Design review: single edits to a nanobody against a DUF4145 domain-containing protein from Arsenophonus apicola

The target is a DUF4145 domain-containing protein from Arsenophonus apicola; the sequence below may be one domain of it. The binder is a nanobody of 114 residues, which reaches the target mainly through its three variable loops, CDR1, CDR2 and CDR3.

Target sequence: MTLPTEDMPEDVKVNYLEAASIYKKSPRGAAVLLRLALQKLCKHLGGDGDNINDDLKKLADKDILSKTLVKVADTIRITGNNAIHPGIIDDRDVDDIAIKLFDFLNIIVRQAITEPKEIKSLYDSK
Starting binder sequence: QVQLVESGGGLVQVGGSLRLSCVVSGSTFEPSIVGWYRQAPGKRREMVADILTPSFIKYAGSVKGRFTISRDNAKKTSYLQMNNVKPEDTGVYYCRLDYRGSYWGQGTQVTVSS

Modelled complex:
């Protein structure tokens, strides 16, 4: 399991840490907290904060996230018609989505925050 | 007020072992990342190990396989077991608590000698 990256916004990280701390006892509770963390991260990046799917697409249209990440979110059932709803779905499915959400949050932060900072640093070194 | 107190530092021979402890007071301790960082003279402070839970651990490449981080939440304590120590492990070791910001201890000296 991955620790939150250093560039993760603090209000997102608080939810990440809480989810990790309860994960073994309540994968469903962890998944809820991680979806909330993802909503906050999307809003931090310029999304509306209302719909994860719409926000991810909006961010991809702005070249903040890759379109591949939008497809991944659907494939791993964070978004789309097959999205996992923690209160309705088998606990095994909830456990799997919680694990993927931990990784997905870190990937978004790296693509949307860390990598742009690294690229800007290269340009400014001119 | 949050306080972190490191202990267990000292002189250790190359190839030897040492166990560092960090006791945290004035905080709930959970949820948090507890970590160990080190600083050699003239160098910047570097991450050695971080732990949130036994399932969420990260090590610096230079210590992986030799050092083990753990935590005892009932005692609000983190441990760093240092095995097969090398001269480059010499430095001041700091405990870090990461929960709504970072808190640091005063540090404990570790000196690896021949």
């Amino acid at each position: 399991m991955t620790l939150p990256t250093e560039d993760m916004p603090e209000d997102v990280k608080v939810n990440y840490l809480e989810a990790a701390s309860i994960y073994k006892k309540s994968p469903r509770g962890a998944a809820v907290l991680l979806r909330l963390a993802l909503q906050k991260l999307c809003k931090h990046l310029g999304g509306d904060g209302d719909n994860i799917n719409d926000d991810l697409k909006k961010l991809a249209d702005k070249d903040i996230l890759s379109k591949t990440l939008v497809k991944v979110a659907d494939t791993i059932r964070i978004t789309g018609n097959n999205a996992i709803h923690p209160g309705i779905i088998d606990d095994r499915d909830v456990d799997d989505i919680a694990i993927k959400l931990f990784d997905f949050l870190n990937i978004i932060v790296r693509q949307a925050i860390t990598e742009p900072k690294e690229i800007k640093s290269l340009y400014d070194s001119k | 007020q949050v306080q972190l107190v490191e202990s267990g530092g000292g002189l250790v021979q190359v190839g030897g072992s040492l166990r560092l402890s960090c006791v945290v007071s004035g905080s709930t301790f959970e949820p948090s990342i507890v970590g160990w960082y080190r600083q050699a003279p003239g160098k910047r402070r570097e991450m050695v190990a971080d732990i949130l839970t036994p399932s969420f651990i990260k090590y610096a490449g230079s210590v992986k396989g030799r050092f083990t981080i753990s935590r005892d939440n009932a005692k609000k304590t983190s441990y760093l077991q240092m095995n097969n120590v090398k001269p480059e492990d010499t430095g001041v070791y700091y405990c870090r608590l990461d929960y709504r910001g970072s808190y640091w201890g005063q540090g404990t000296q570790v000196t690896v000698s021949s």

Residues are numbered sequentially along each chain, not by an antibody scheme. All structures and binding outcomes here are computed; nothing has been measured.

The site on the target combines its first few residues, which form a loop, with neighboring helices. Target Met1, Leu3, Pro4, Val14, Leu17, Ala20 and Phe102 offer greasy surface, while target Glu6, Glu10, Lys13, Glu18 and Lys24 add charge. In the starting model, binder Pro31 and Ile33 in CDR1 and Leu52 and Phe56 in CDR2 cover much of the greasy part. Binder Ser55 hydrogen-bonds to target Lys24. In CDR3, binder Arg96 pairs with target Glu6, Asp98 lies near both target Lys13 and Glu10, and Arg100 rests against target Val14.

Each mutant below is compared with the baseline, the best design up to that point. An edit is carried forward only when its mutant is predicted to bind better.

The first mutant puts tyrosine in place of Arg96, in CDR3. The predicted effect on binding is neutral. Arginine's salt bridge with target Glu6 disappears, and tyrosine finds no lasting partner on the target. The binder also settles in a different pose, so the level result says little about this position alone.

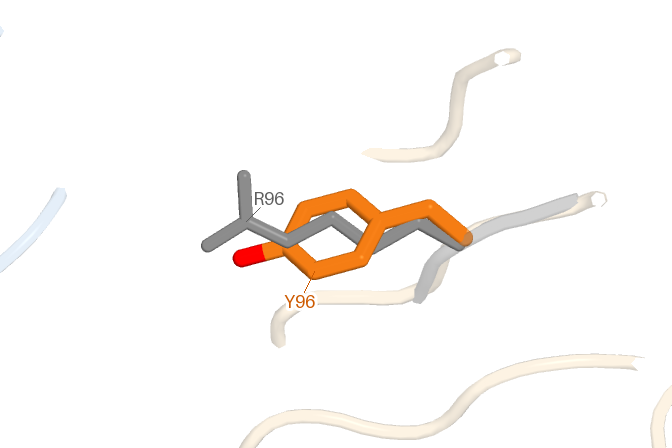
Tyrosine in place of Arg96, with the old side chain gray and the new one orange, and the old binder laid onto the new pose; no target residue is close enough to be drawn. Dashes in these pictures mark polar contacts in a single prediction; the description keeps to bonds found in a majority of the models.

Next comes phenylalanine in place of Thr53, in CDR2. For this mutant, predicted affinity relative to the baseline falls. Threonine sits lightly beside target Ala20 and Ser21, and the model gives no trustworthy placement for phenylalanine. The likely problem is bulk, where a small side chain had been enough.

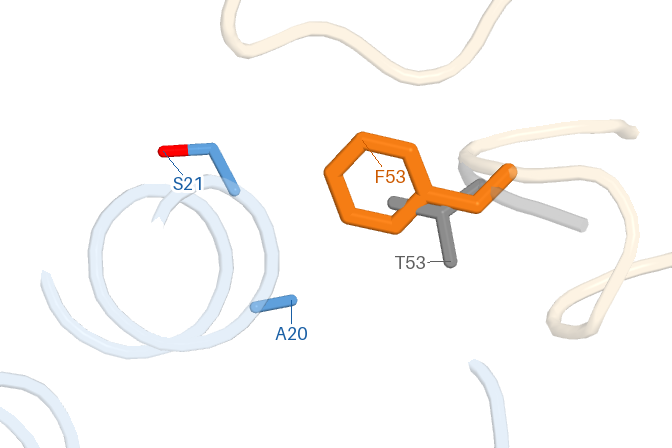
Phenylalanine in place of Thr53, with target Ala20 and Ser21.

The third mutant carries alanine in place of Pro31, in CDR1. If the binder takes on this edit, its engagement with the target is expected to be impaired. Proline lies against target Leu17 and Glu18; with alanine the pose can no longer be relied on. Alanine is smaller and probably covers less of this surface.

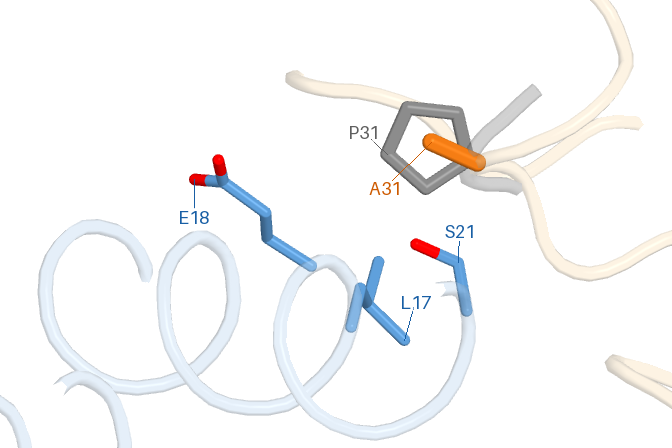
Alanine in place of Pro31, laid onto the earlier design's pose, with target Leu17, Glu18 and Ser21.

Another CDR2 edit is proline in place of Lys58. The predicted annotation is affinity-reducing. Lysine makes only slight contact with target Leu3, so the lost contact hardly explains the drop. Proline's rigid ring may disturb the loop instead, though the uncertain pose cannot confirm it.

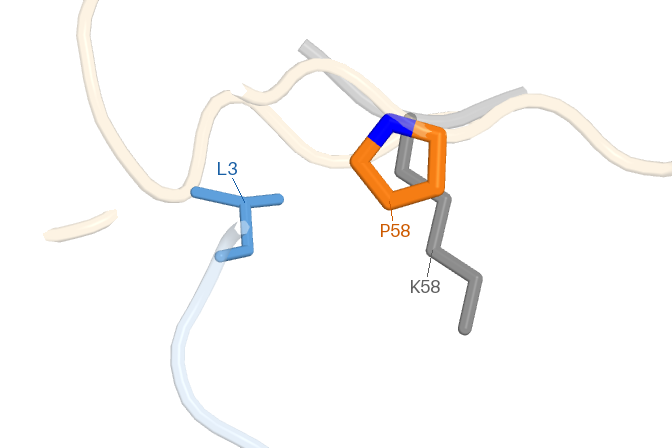
Proline in place of Lys58, laid onto the earlier design's pose, with target Leu3.

In CDR3, the next edit is aspartate in place of Gly101. The predicted effect on binding is detrimental. Glycine just reaches target Glu10, and the aspartate mutant has no dependable pose. A plausible reason is charge: aspartate brings a second negative group toward a glutamate.

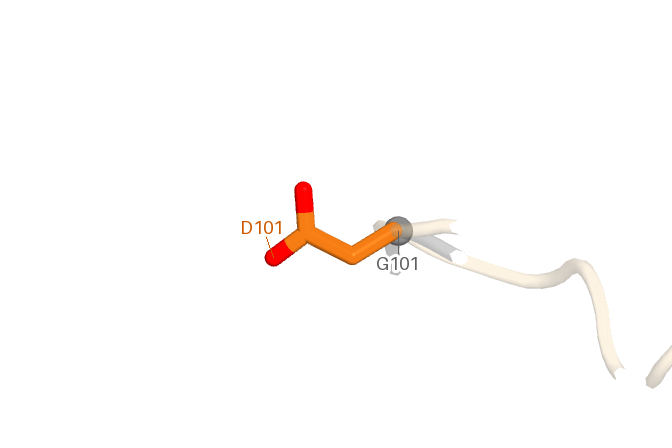
Aspartate in place of Gly101; no target residue is close enough to be drawn.

Arginine in place of Leu52, in CDR2, is the sixth mutant. Its predicted affinity falls relative to the baseline. Leucine is buried against target Leu3, Leu17 and Ala20, and the model cannot place arginine there with confidence. A long, charged side chain is probably a poor match for such greasy surroundings.

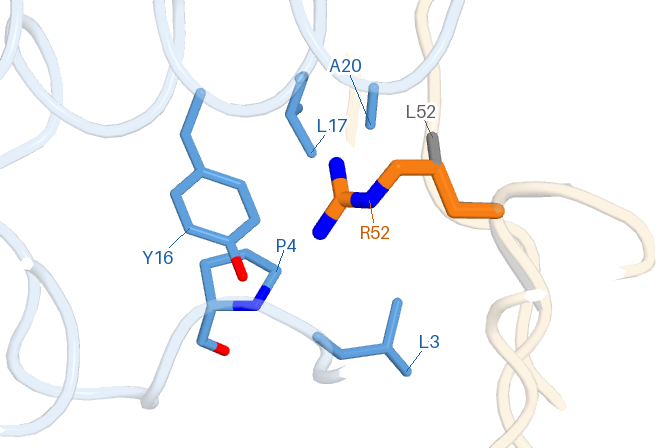
Arginine in place of Leu52, laid onto the earlier design's pose, with target Leu3, Pro4, Tyr16, Leu17 and Ala20.

The same position then receives methionine in place of Leu52. With this edit, the binder's engagement with the target is again likely to be impaired. Methionine is greasy too, yet the contacts with target Leu3, Leu17 and Ala20 are not confidently recovered. Its longer, more flexible side chain may fill the space less well.

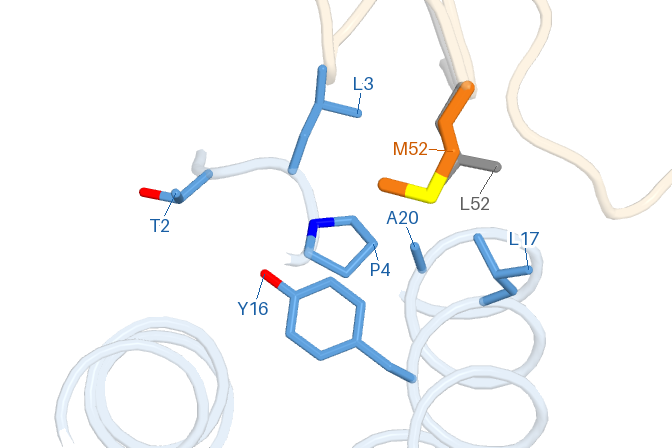
Methionine in place of Leu52, with target Thr2, Leu3, Pro4, Tyr16, Leu17 and Ala20.

Tyrosine in place of Phe56, also in CDR2, adds a single hydroxyl group. The predicted annotation is affinity-reducing. Phenylalanine nestles among target Met1, Thr2, Ala20 and Phe102, whereas the tyrosine mutant yields no reliable pose. The ring is retained, so the added polar group is the likely burden.

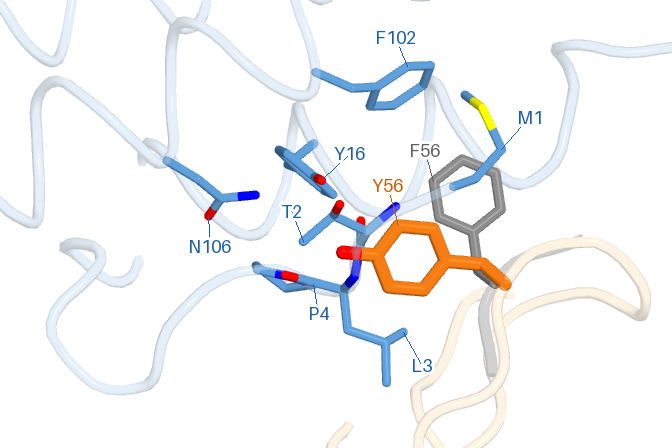
Tyrosine in place of Phe56, laid onto the earlier design's pose, with target Met1, Thr2, Leu3, Pro4, Tyr16, Phe102 and Asn106.

Back in CDR1, the edit is phenylalanine in place of Pro31. The effect on binding is predicted to be detrimental. Proline's contacts with target Leu17 and Glu18 give way to an arrangement the model is unsure of. Here the new side chain is larger than proline, and it may simply not fit.

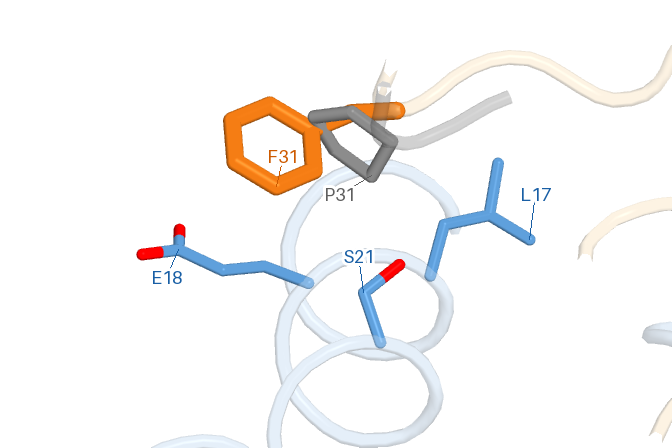
Phenylalanine in place of Pro31, with target Leu17, Glu18 and Ser21.

The tenth mutant has leucine in place of Ser55, in CDR2. Relative to the baseline, its predicted affinity rises. Serine's hydrogen bond to target Lys24 is gone, but leucine lies against target Tyr23, and the backbones of binder residue 55 and target Met1 now hydrogen-bond. The added greasy contact probably outweighs the lost polar one. Leu55 joins the baseline.

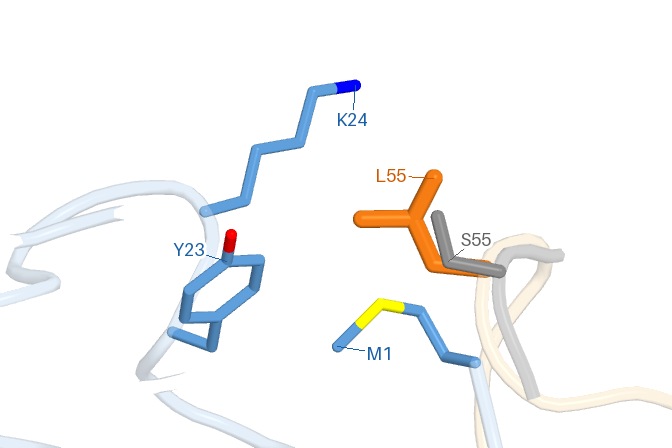
Leucine in place of Ser55, with target Met1, Tyr23 and Lys24.

With Leu55 in place, tyrosine in place of Arg96 is tried again. If the binder takes on this edit now, its engagement with the target is likely to be severely impaired. Arginine's salt bridge with target Glu6 is at stake, and this time no convincing pose replaces it. Tyrosine cannot supply the positive charge that glutamate favors.

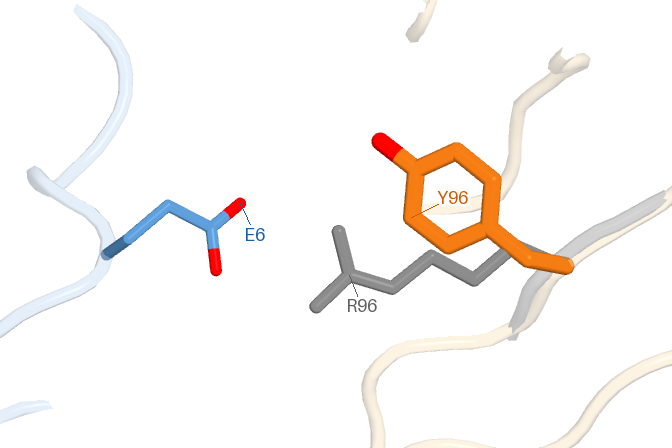
Tyrosine in place of Arg96, laid onto the earlier design's pose, with target Glu6.

Alanine in place of Ile33, in CDR1, follows. The annotation is affinity-reducing, as a prediction. Isoleucine covers target Leu3, Pro4 and Leu17; in the mutant the binder shifts to another pose, where alanine touches target Thr68 instead. Alanine probably offers too little greasy surface to hold the original arrangement.

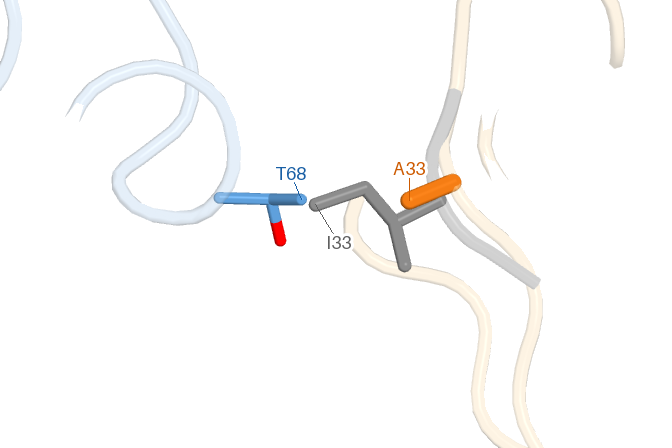
Alanine in place of Ile33, with the old binder laid onto the new pose and target Thr68 drawn.

Position 52 comes up once more, with isoleucine in place of Leu52. The predicted effect on binding is strongly favorable. Isoleucine keeps all three contacts, with target Leu3, Leu17 and Ala20. Nearby, binder Leu55 gains target Lys24, while binder Ile33 loses Leu3 and Phe56 loses Thr2. These small exchanges do not explain so large a gain; a better fit of isoleucine's branched shape is only a possibility. Ile52 joins Leu55 in the baseline.

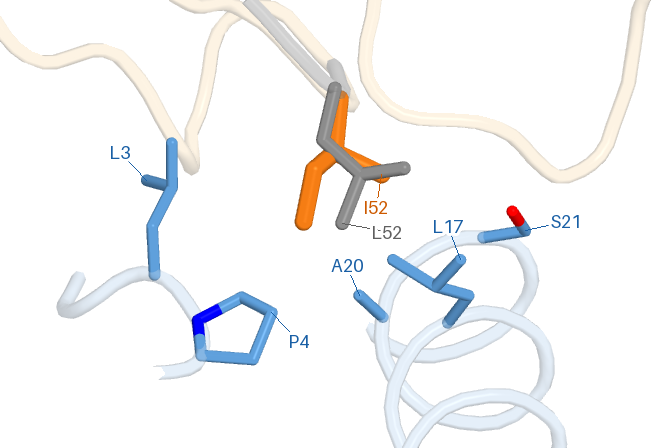
Isoleucine in place of Leu52, with target Leu3, Pro4, Leu17, Ala20 and Ser21.

On this new baseline, tyrosine in place of Phe56 is retested. Predicted affinity falls far below the baseline. Phenylalanine now sits against target Met1, Ala20, Tyr23 and Phe102, and the tyrosine mutant again lacks a credible pose. The same inference holds: a hydroxyl group is unwelcome in this largely greasy setting.

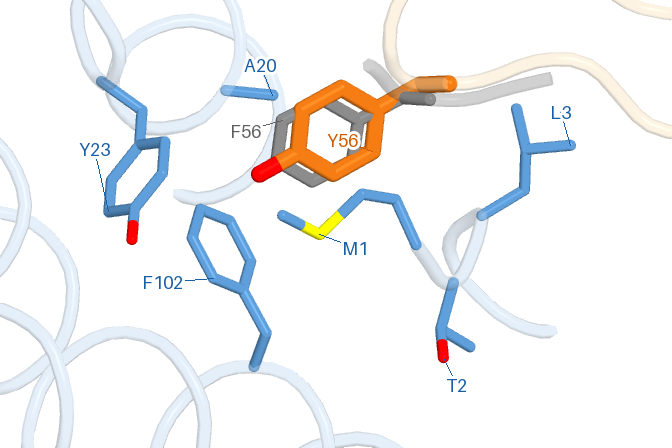
Tyrosine in place of Phe56, with target Met1, Thr2, Leu3, Ala20, Tyr23 and Phe102.

The next mutant has threonine in place of Pro31. With it, engagement with the target is expected to be greatly impaired. Proline's contacts with target Leu17 and Glu18 are not confidently replaced. Threonine is close to proline in size but more polar and less rigid, either of which could count against it.

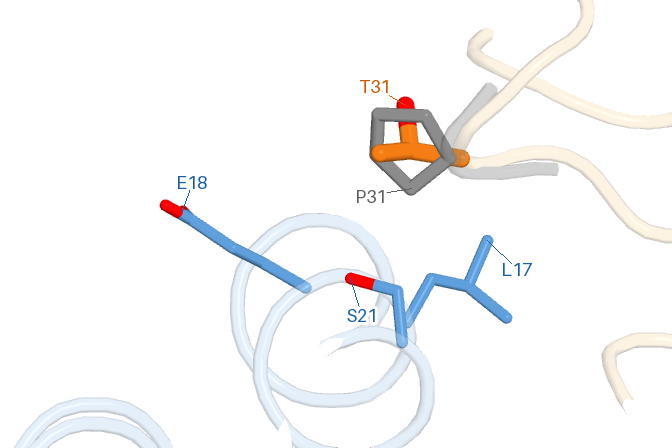
Threonine in place of Pro31, with target Leu17, Glu18 and Ser21.

In CDR3, isoleucine takes the place of Arg100. The predicted annotation is affinity-reducing. Arginine lies along target Val14 while its backbone hydrogen-bonds to target Glu10. Isoleucine only grazes Val14, and the backbone hydrogen bonds from both residue 100 and Gly101 to Glu10 are lost. The shorter side chain probably covers less of the valine.

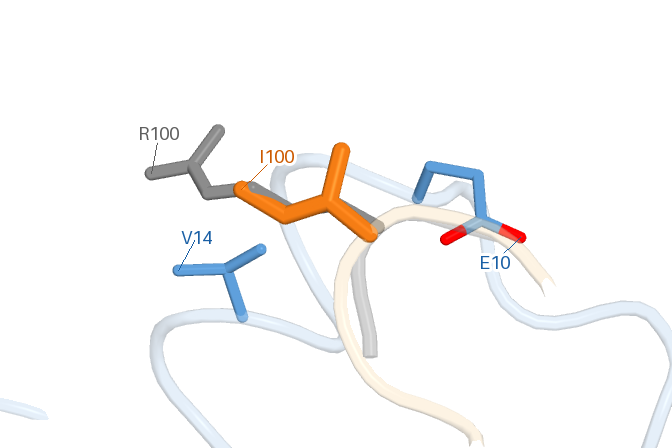
Isoleucine in place of Arg100, with target Glu10 and Val14.

Serine in place of Asp98, also in CDR3, removes a negative charge. Its effect on binding is predicted to be favorable. Aspartate forms a salt bridge with target Lys13 but sits close to the like-charged Glu10; serine has only light contact with target Lys13 and Leu17. Relief from the repulsion probably outweighs the lost salt bridge. Ser98 is carried forward with Leu55 and Ile52.

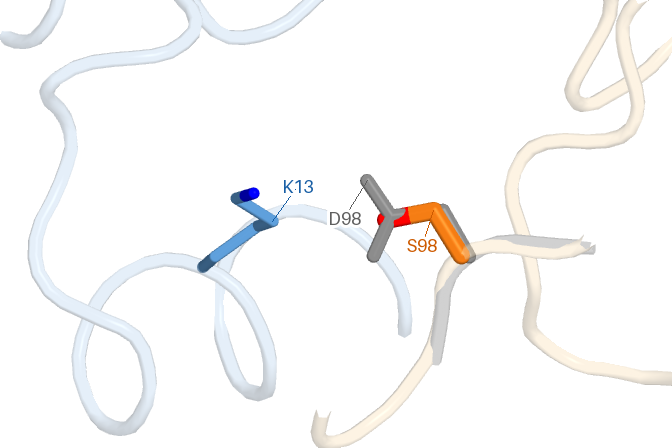
Serine in place of Asp98, with target Lys13.

From there, asparagine replaces Ser98. For this mutant, predicted affinity stays level with the baseline. Asparagine gains a hydrogen bond to target Lys13, but binder Lys58 loses its contact with target Leu3. The gain and the loss may roughly cancel. Serine stays.

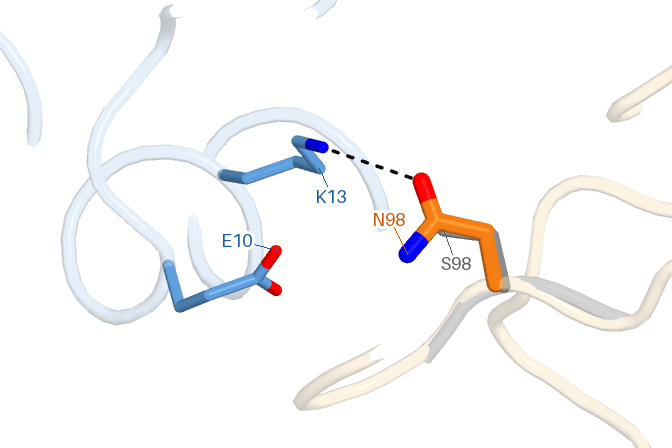
Asparagine in place of Ser98, with target Glu10 and Lys13.

The last mutant has threonine in place of Tyr99, in CDR3. Engagement with the target is likely to be preserved. Tyrosine's contact with target Val14 gives way to a hydrogen bond from threonine's backbone to target Lys13. Binder Arg100 now lies against target Glu10, but the backbone hydrogen bonds from Arg100 and Gly101 to Glu10 are lost, as is Lys58's contact with Leu3. With gains and losses mixed, the level result is plausible, and Tyr99 stays.

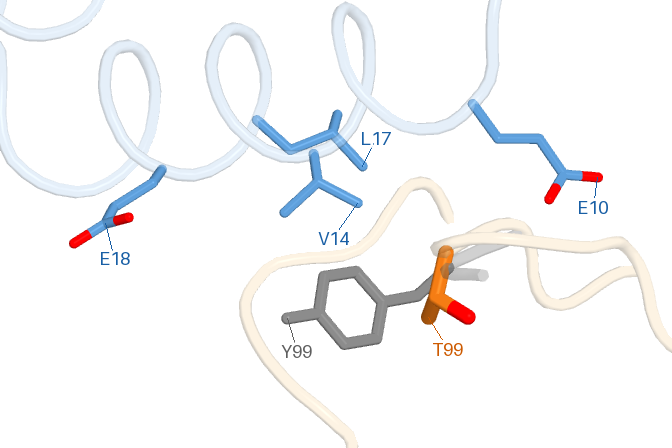
Threonine in place of Tyr99, with target Glu10, Val14, Leu17 and Glu18.

The best design overall is therefore the starting nanobody with Leu55, Ile52 and Ser98. It is predicted to bind far better than the start, and its modelled interface is confident.

Final binder sequence: QVQLVESGGGLVQVGGSLRLSCVVSGSTFEPSIVGWYRQAPGKRREMVADIITPLFIKYAGSVKGRFTISRDNAKKTSYLQMNNVKPEDTGVYYCRLSYRGSYWGQGTQVTVSS

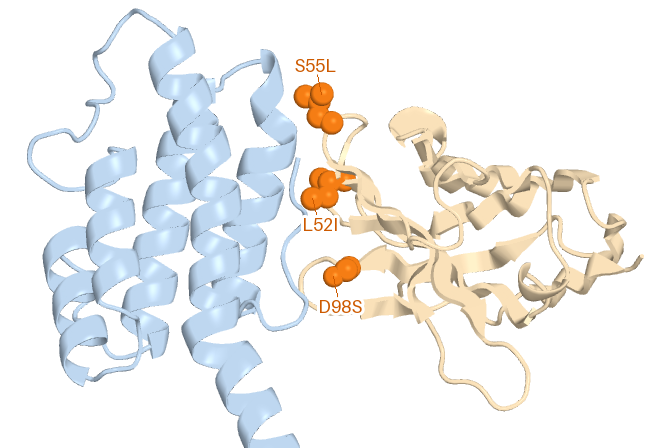
The whole final complex, with the target pale blue, the binder pale orange, and the side chains that differ from the start shown as orange spheres.

What the predictions favor for this target is a greasy core supplied by CDR1 and CDR2, with selected charge in CDR3. Position 52 wants isoleucine against target Leu3, Leu17 and Ala20; leucine is weaker, and methionine and arginine fall below leucine. Position 56 wants phenylalanine among target Met1, Ala20, Tyr23 and Phe102, without tyrosine's hydroxyl. Position 55 gains from leucine beside target Tyr23 and Lys24. In CDR1, position 33 needs more greasy bulk than alanine gives, and proline at 31 outperforms alanine, phenylalanine and threonine.

In CDR3, Arg96 is worth keeping for its salt bridge with target Glu6, although its replacement by tyrosine looked harmless in the starting design, where the pose changed. Arginine at 100 does better than isoleucine beside target Val14. Near target Glu10, avoid adding negative charge: aspartate at 101 is unfavorable, and losing it at 98 helps. Position 98 accepts serine or asparagine, and position 99 tolerates tyrosine or threonine. Finally, the predictions advise against phenylalanine at 53 and proline at 58, though neither result is well explained by the contacts.